The target is cold shock-like protein CspD.

Target sequence: MDIGIVKWFNNVKGFGFITSDVCEGDIFAHFSEIQAEGYRSLKVGQKVQFELVQGERGASASNITPISEKTL

Starting nanobody, numbered sequentially rather than by an antibody scheme: QVQLVETGGGLVQPGGSLRLSCTASGFTEPPDYMRWVRQAPGKGLEWLSGIYVEIGNKTYADSVKGRFTISRDNAKNTLYLQMNSLQPDDTAVYFCAAAEFSDPRSSGSGGFKDYWGQGTQVTVSS

Predicted starting complex, target first:
Amino acid sequence: MDIGIVKWFNNVKGFGFITSDVCEGDIFAHFSEIQAEGYRSLKVGQKVQFELVQGERGASASNITPISEKTL
Amino acid sequence: QVQLVETGGGLVQPGGSLRLSCTASGFTEPPDYMRWVRQAPGKGLEWLSGIYVEIGNKTYADSVKGRFTISRDNAKNTLYLQMNSLQPDDTAVYFCAAAEFSDPRSSGSGGFKDYWGQGTQVTVSS
């Protein structure tokens, strides 16, 4: 499991990108991989935990779990 | 109706260069993601590079970074792959592919639809 930051997300089409130190390029994120209740989407700047998968479409994220940071 | 046609393959000597082209037609709106994938003899598919059309970001596999450059001419709906410093292990069939992403919550398509070209042969040999 790796940590990344959401670079961009299109809520209408349900896809976007994550950046992470584990991959030099942008990592594809599809809404179907988001592990959350209800409407599954991501916001720019959101921290996520994910699995990096290399496939026929390039680098993608699996099992995307949003990480909330609470204010002290 | 959607059609992807690759051109520019051929025989090249080690250290040489080739530029592949992929012309897309039949799309009502530009595809969301276009990419190059190759298949060497007796091996599986290897993703090389992709471009996300709306924001223009480009990604590369480590095996080709610095040698291959992806680009797209939006007016001609044509995807390019500039391949430099070619070596024998770059010998493969090179495919162009395009994807349309959709919200599966409002459609039955499962979230995206892929289109593939026929491939073009690249052979690197002395």

Every structure and binding outcome here is computed, and none has been measured.

Phe101Tyr, in the binder's CDR3, is expected to leave binding about as it is. The starting design has no reliable placement on the target, so there are no earlier contacts to compare. Tyr101 rests against the target's Phe15 and Phe28, but this meeting of aromatic rings brings no clear advantage, and the starting design remains the incumbent.

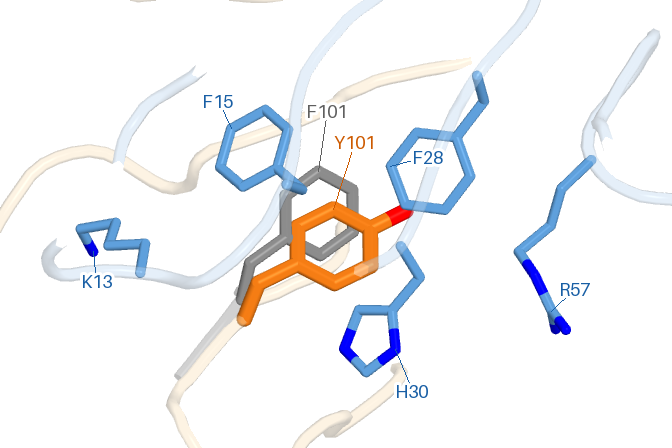
Phe101Tyr, with the old side chain in gray, the new one in orange, and the target's Lys13, Phe15, Phe28, His30 and Arg57 in blue. These views use one predicted model apiece and draw its polar contacts as dashes; the discussion ignores those that don't recur across predictions.

Our model suggests that Arg35Ile, in CDR1, hinders recognition of the target. The substitution trades a long, positively charged side chain for a shorter, branched hydrocarbon. Neither version can be placed on the target with confidence, so contacts cannot explain the decline. Arg35 stays.

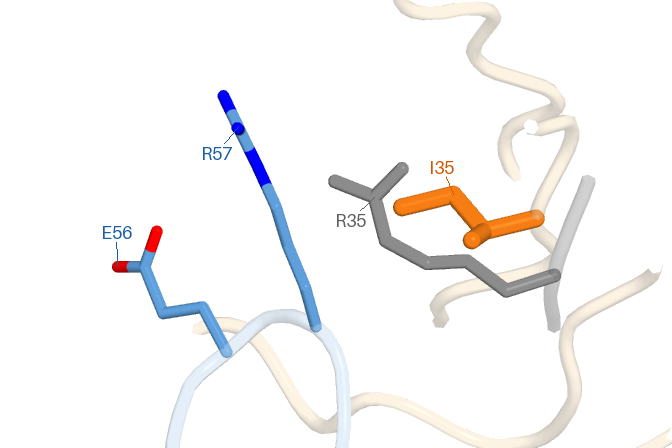
Arg35Ile, shown with the target's Glu56 and Arg57.

The complex formed with the binder bearing Phe112Trp is likely about as tight as with the incumbent. The larger CDR3 ring lies against the target's Phe28 and Arg57, both reasonable partners for a broad aromatic face. With no trustworthy picture of what Phe112 does in the starting design, the tie goes unexplained, and the substitution is set aside.

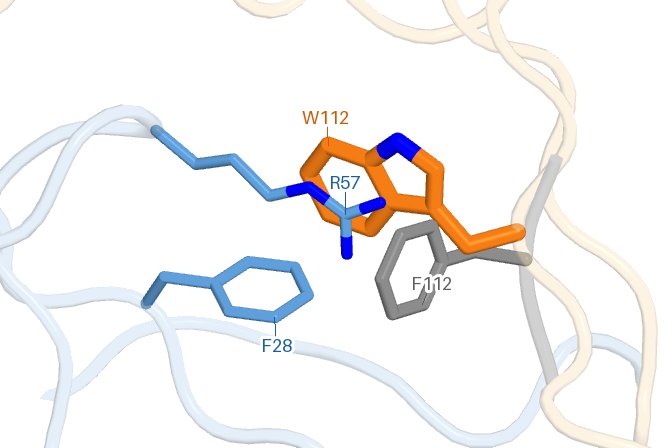
Phe112Trp beside the target's Phe28 and Arg57.

Judged against the incumbent, Ala99Gln + Gly111Gln is predicted to confer improved binding. Both positions are in CDR3, and the previously unsettled binder now takes up a defined position. Gln99 hydrogen bonds to Glu56 and Arg57 in a target loop, a job suited to an amide that can both donate and accept. Gln111 makes no lasting contact. That hints at a role for Gln99, but the two arrive together and neither can take sole credit. Both are carried forward in the new incumbent.

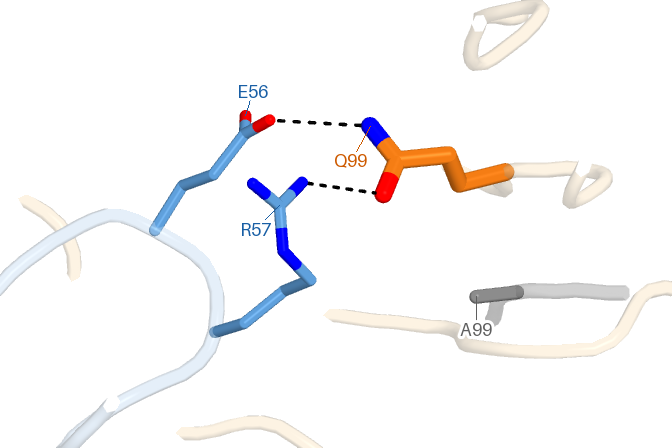
Ala99Gln beside the target's Glu56 and Arg57.

Swap in Arg35Gly and the nanobody ends up a much weaker binder in the model. In the incumbent, Arg35 forms a salt bridge with the target's Glu56. Glycine has no side chain to offer that acid, and the variant has no dependable binding position. The charge pair probably helps anchor the target loop.

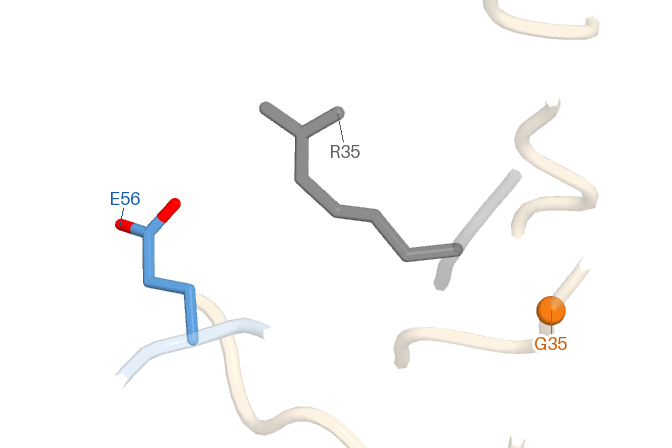
Arg35Gly, shown with the target's Glu56.

All told, the Tyr52Arg variant is predicted to bind the target far more weakly. Tyr52, in CDR2, sits against the target's strand residues Phe17 and Phe28 and hydrogen bonds to the backbone of its Arg57. With arginine, no convincing complex emerges. A flexible, charged chain is plausibly a poor replacement for a ring on this hydrophobic patch, especially near another arginine.

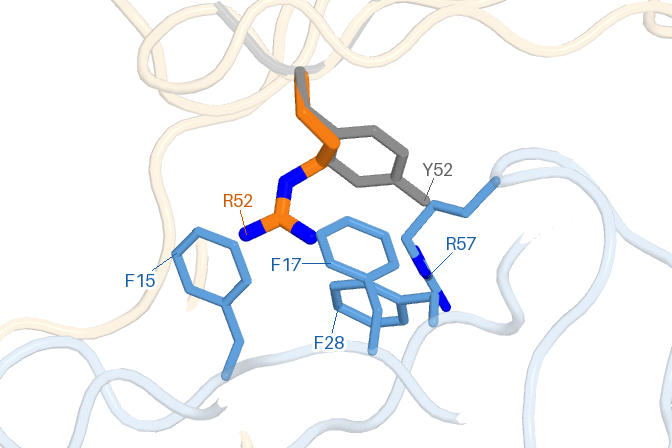
Tyr52Arg laid onto the incumbent's pose, with the target's Phe15, Phe17, Phe28 and Arg57.

Arg35Tyr is expected to weaken binding. Tyrosine is large and can hydrogen bond, but it cannot reproduce the salt bridge to the target's Glu56, and the binder's placement becomes uncertain. Taken with isoleucine and glycine, this suggests that position 35 needs positive charge and reach more than bulk.

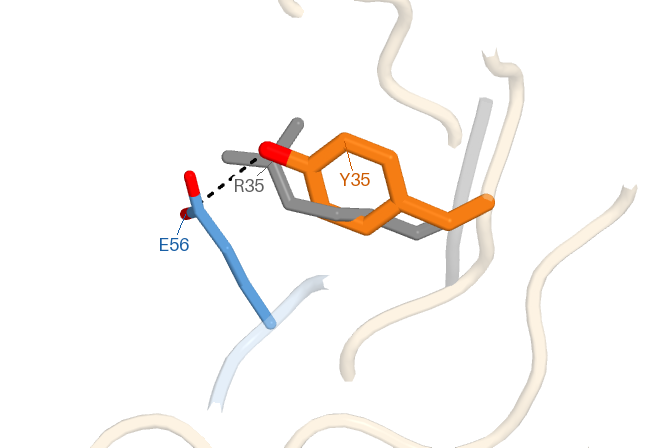
Arg35Tyr, shown with the target's Glu56.

Our model suggests that Phe101Tyr, now made alongside the two glutamines, hinders recognition of the target. Phe101 nestles against the target's Phe15, Phe28 and Arg57. Tyr101 keeps both phenylalanines, adds contact with the target's Lys13 and His30, and hydrogen bonds to Arg57 and, through its own backbone, to Lys13.

Elsewhere, though, the binder's Tyr33 stops packing against target Glu56, Tyr52 loses its bond to the Arg57 backbone, and Phe112 leaves His30. Accommodating the hydroxyl seems to cost the neighbors more than it gains.

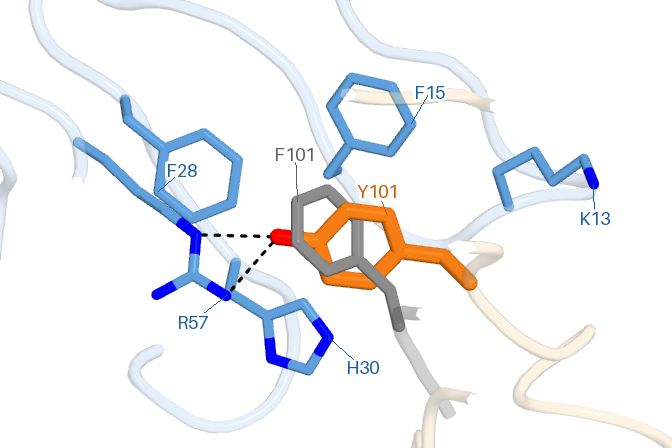
Phe101Tyr among the target's Lys13, Phe15, Phe28, His30 and Arg57.

With Tyr52Trp + Ser102Phe, the modelled complex is likely no tighter or looser than with the incumbent. Trp52 gives up tyrosine's backbone hydrogen bond but covers the target's Phe15, Phe17, Phe28 and Arg57. In CDR3, Ser102 only grazes the target's Lys13, His30 and Phe31, and Phe102 just brushes Val12 and Lys13.

The binder's Phe101 and Gln111 pick up contact with target His30, while Ile55 loses Trp8 and Phe112 loses His30 and Arg57. Gains and losses may cancel, and neither substitution is kept.

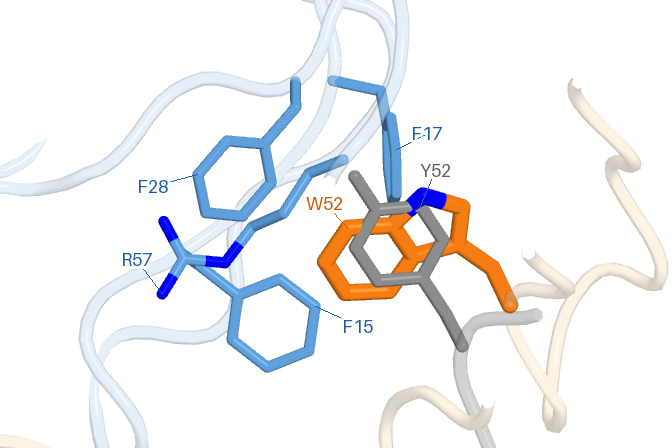
Tyr52Trp against the target's Phe15, Phe17, Phe28 and Arg57.

Judged against the incumbent, Phe101Trp confers sharply diminished binding in the model. Phenylalanine fits among the target's Phe15, Phe28 and Arg57, whereas the tryptophan variant cannot be reliably positioned at all. Since tyrosine also fails to help, the site may have little room for anything beyond a plain phenyl ring.

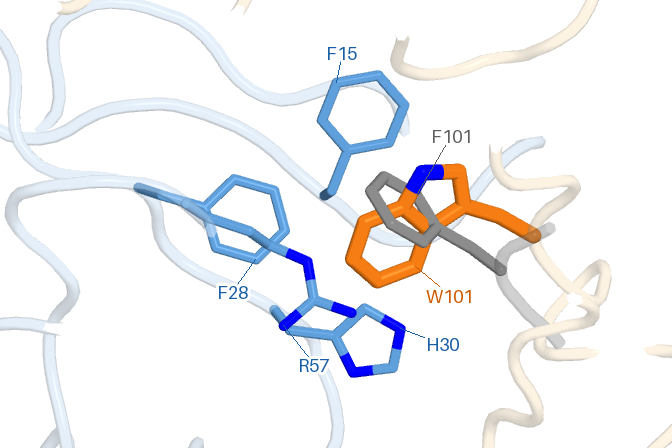
Phe101Trp, shown with the target's Phe15, Phe28, His30 and Arg57.

Swap in Tyr52Asp and the predicted result is a far weaker binder. Aspartate is short and charged, ill suited to covering the target's Phe17 and Phe28 or reaching the Arg57 backbone as tyrosine does. No clear binding arrangement remains. With both charges faring badly here, the missing ring is the likelier common cause.

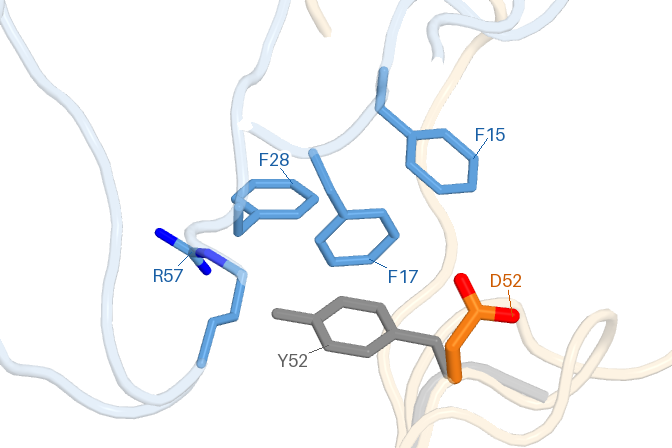
Tyr52Asp laid onto the incumbent's pose, with the target's Phe15, Phe17, Phe28 and Arg57.

All told, the Tyr33Gln variant is computed to bind much more weakly. Tyr33, in CDR1, lies along the target's Glu56 and Arg57 and hydrogen bonds to the Glu56 backbone. With glutamine, the binder finds no settled position. An amide can make hydrogen bonds too, but it probably lacks the reach and flat surface that support this loop.

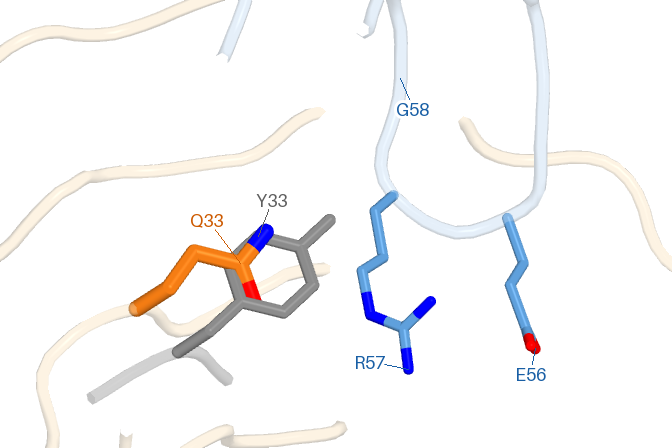
Tyr33Gln, shown with the target's Glu56, Arg57 and Gly58.

Ile55Tyr is expected to improve binding greatly. Ile55, in CDR2, touches the target's Trp8 and Phe17. Tyr55 keeps Trp8, exchanges Phe17 for Phe15 and adds a hydrogen bond to the target's Asn10. A ring with a polar tip seems well matched to an aromatic surface with a polar edge. Farther off, the binder's Ser102 gains a backbone hydrogen bond to target His30, and its Phe112 reaches Phe28. This variant becomes the incumbent.

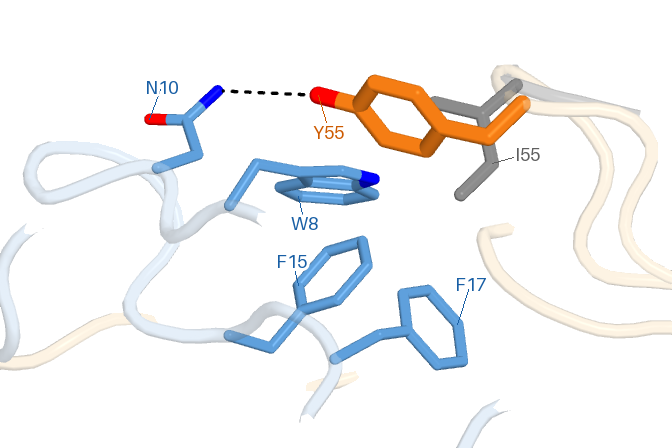
Ile55Tyr beside the target's Trp8, Asn10, Phe15 and Phe17.

Our model suggests that Ser102Pro enhances recognition of the target. Ser102 holds the target's His30 through a backbone hydrogen bond, and proline preserves that bond while also packing against the histidine. Its ring restricts the backbone as well, which may steady CDR3 in a useful shape. Pro102 joins the incumbent.

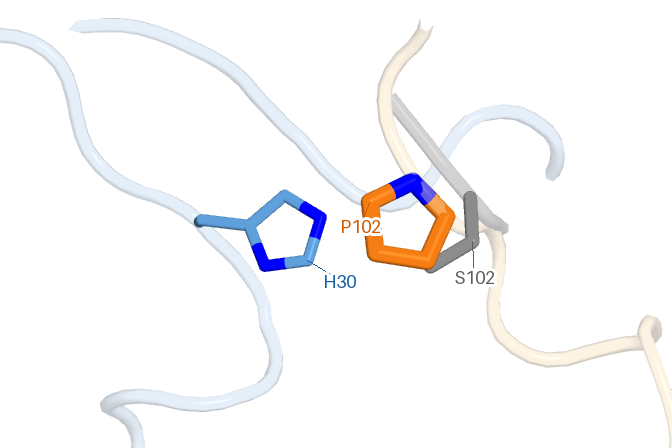
Ser102Pro beside the target's His30.

The complex formed with the binder bearing Tyr55Pro + Asn57Thr is predicted to be far looser than with the incumbent. In CDR2, Pro55 retains the target's Trp8 but loses Phe15 and the bond to Asn10. Thr57 still touches the target's Phe17 but lacks asparagine's hydrogen bond to Asp26.

CDR1 contacts shift too. Tyr33 leaves target Glu56 and bonds to the Arg57 backbone, while the binder's Arg35 trades its salt bridge for a bond to the Glu56 backbone and contact with Arg57. The damage cannot be assigned to either substitution alone.

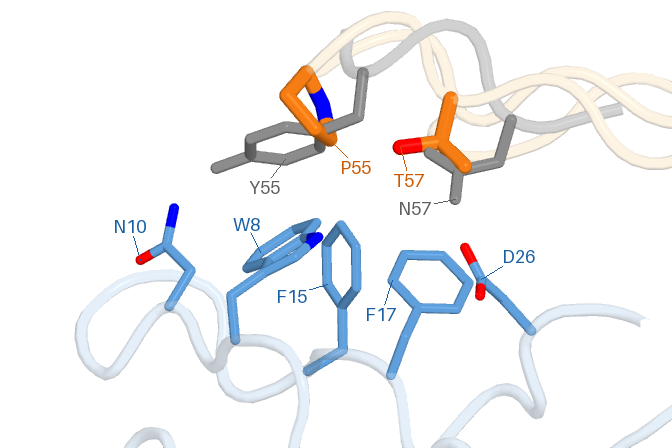
Tyr55Pro + Asn57Thr, with the target's Trp8, Asn10, Phe15, Phe17 and Asp26.

Judged against the incumbent, Asp114Phe is predicted to confer greatly diminished binding. Asp114, in CDR3, sits close to the target's Glu56, so removing its negative charge might look helpful. Yet the variant has no well-defined place on the target. The contacts do not explain this, though aspartate might support the shape of CDR3, or a ring might crowd the site.

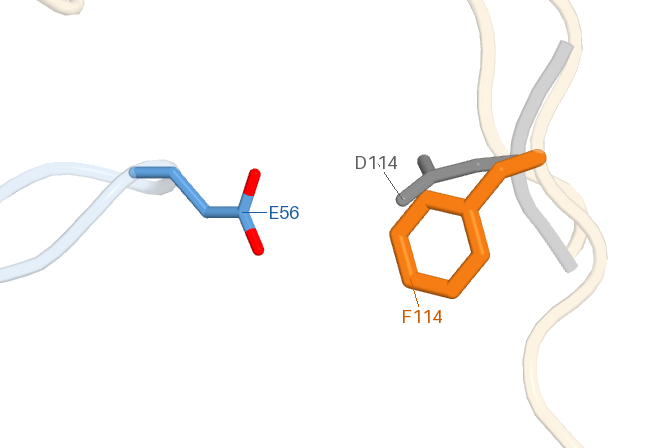
Asp114Phe, shown with the target's Glu56.

Swap in Tyr52Val and the nanobody is expected to end up a much weaker binder. Valine touches the target's Phe15 and Phe17 but loses tyrosine's hold on Phe28 and the Arg57 backbone. Although the binder's Pro104 gains contact with target Lys13, its Asp103 loses that contact, Thr59 leaves Gly58, and Pro102 loses its bond to His30. A small hydrophobic side chain is apparently not enough.

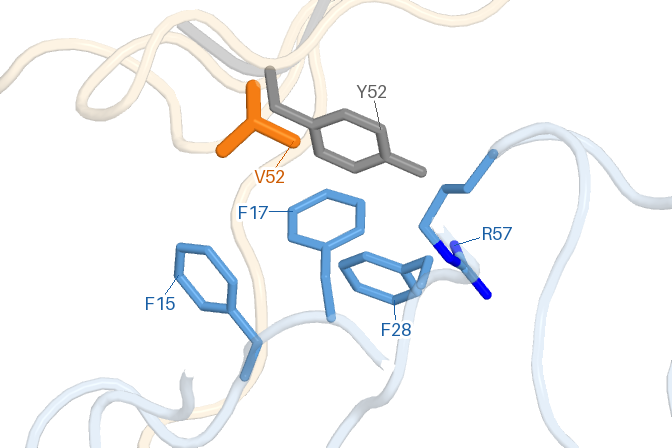
Tyr52Val, shown with the target's Phe15, Phe17, Phe28 and Arg57.

All told, the Tyr33Phe variant binds the target more weakly in the model. The ring still meets the target's Arg57, but both the backbone hydrogen bond and the packing at Glu56 disappear. Only the hydroxyl has been removed, so it probably helps hold the ring against this loop.

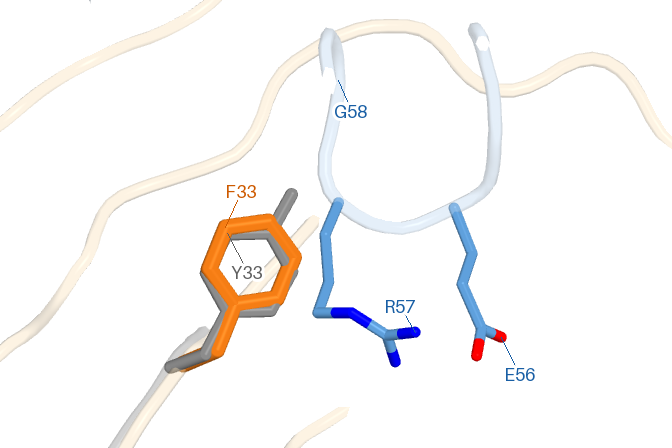
Tyr33Phe beside the target's Glu56, Arg57 and Gly58.

Asp114Trp is expected to weaken binding severely. In place of a like-charge encounter, tryptophan both lies against the target's Glu56 and hydrogen bonds to it. However, the binder's Tyr33 loses its packing with that glutamate, and Gln99 loses its hydrogen bond to it. The bulky newcomer appears to displace more valuable partners, and Asp114 stays.

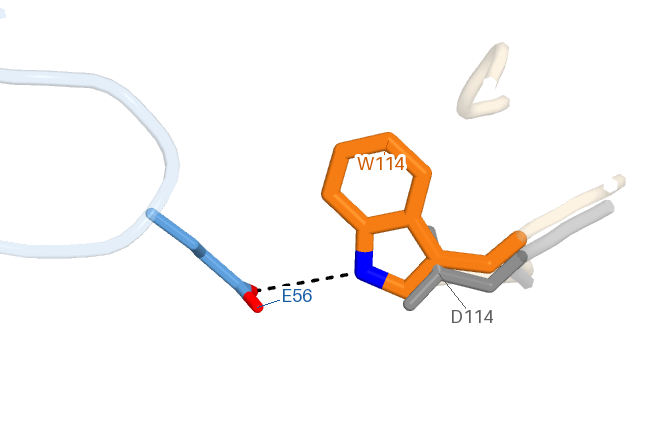
Asp114Trp beside the target's Glu56.

The best design overall carries Ile55Tyr + Ala99Gln + Ser102Pro + Gly111Gln. It is predicted to bind far better than the starting design, with a confidently modelled interface.

Final sequence: QVQLVETGGGLVQPGGSLRLSCTASGFTEPPDYMRWVRQAPGKGLEWLSGIYVEYGNKTYADSVKGRFTISRDNAKNTLYLQMNSLQPDDTAVYFCAAQEFPDPRSSGSGQFKDYWGQGTQVTVSS

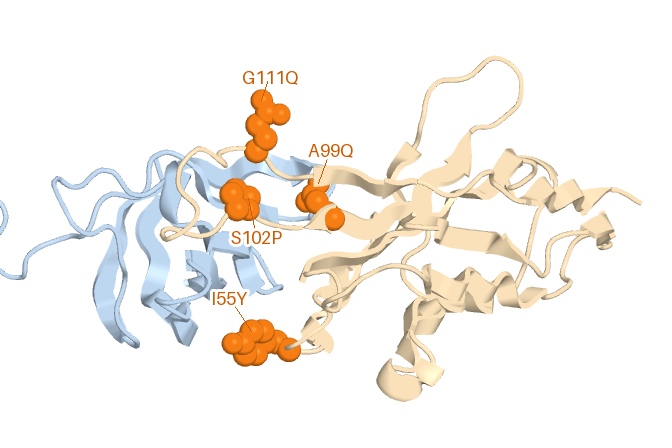
The final complex, with the target in pale blue, the binder in pale orange, and side chains that differ from the start as orange spheres.

The predictions favor a binder that covers the target's aromatic strands with rings of its own. That means Tyr52 on the target's Phe17 and Phe28, Phe101 on Phe15 and Phe28, and Tyr55 on Trp8 and Phe15 with a hydrogen bond to Asn10. Nearby, proline at binder position 102 suits the target's His30.

The target's Glu56 and Arg57 loop calls for well-placed polar partners: a positive Arg35 for the salt bridge, and Tyr33 with both its ring and its hydroxyl. The binder's Gln99 adds hydrogen bonds here, although its predicted benefit is seen only together with Gln111.

The predictions argue against charged or small residues at binder position 52, larger rings at 101, removing the charge at 35, and bulky aromatics at 114, even though aspartate there faces a like charge. Above all, they favor new contacts that leave the existing grip on the Glu56 and Arg57 loop intact.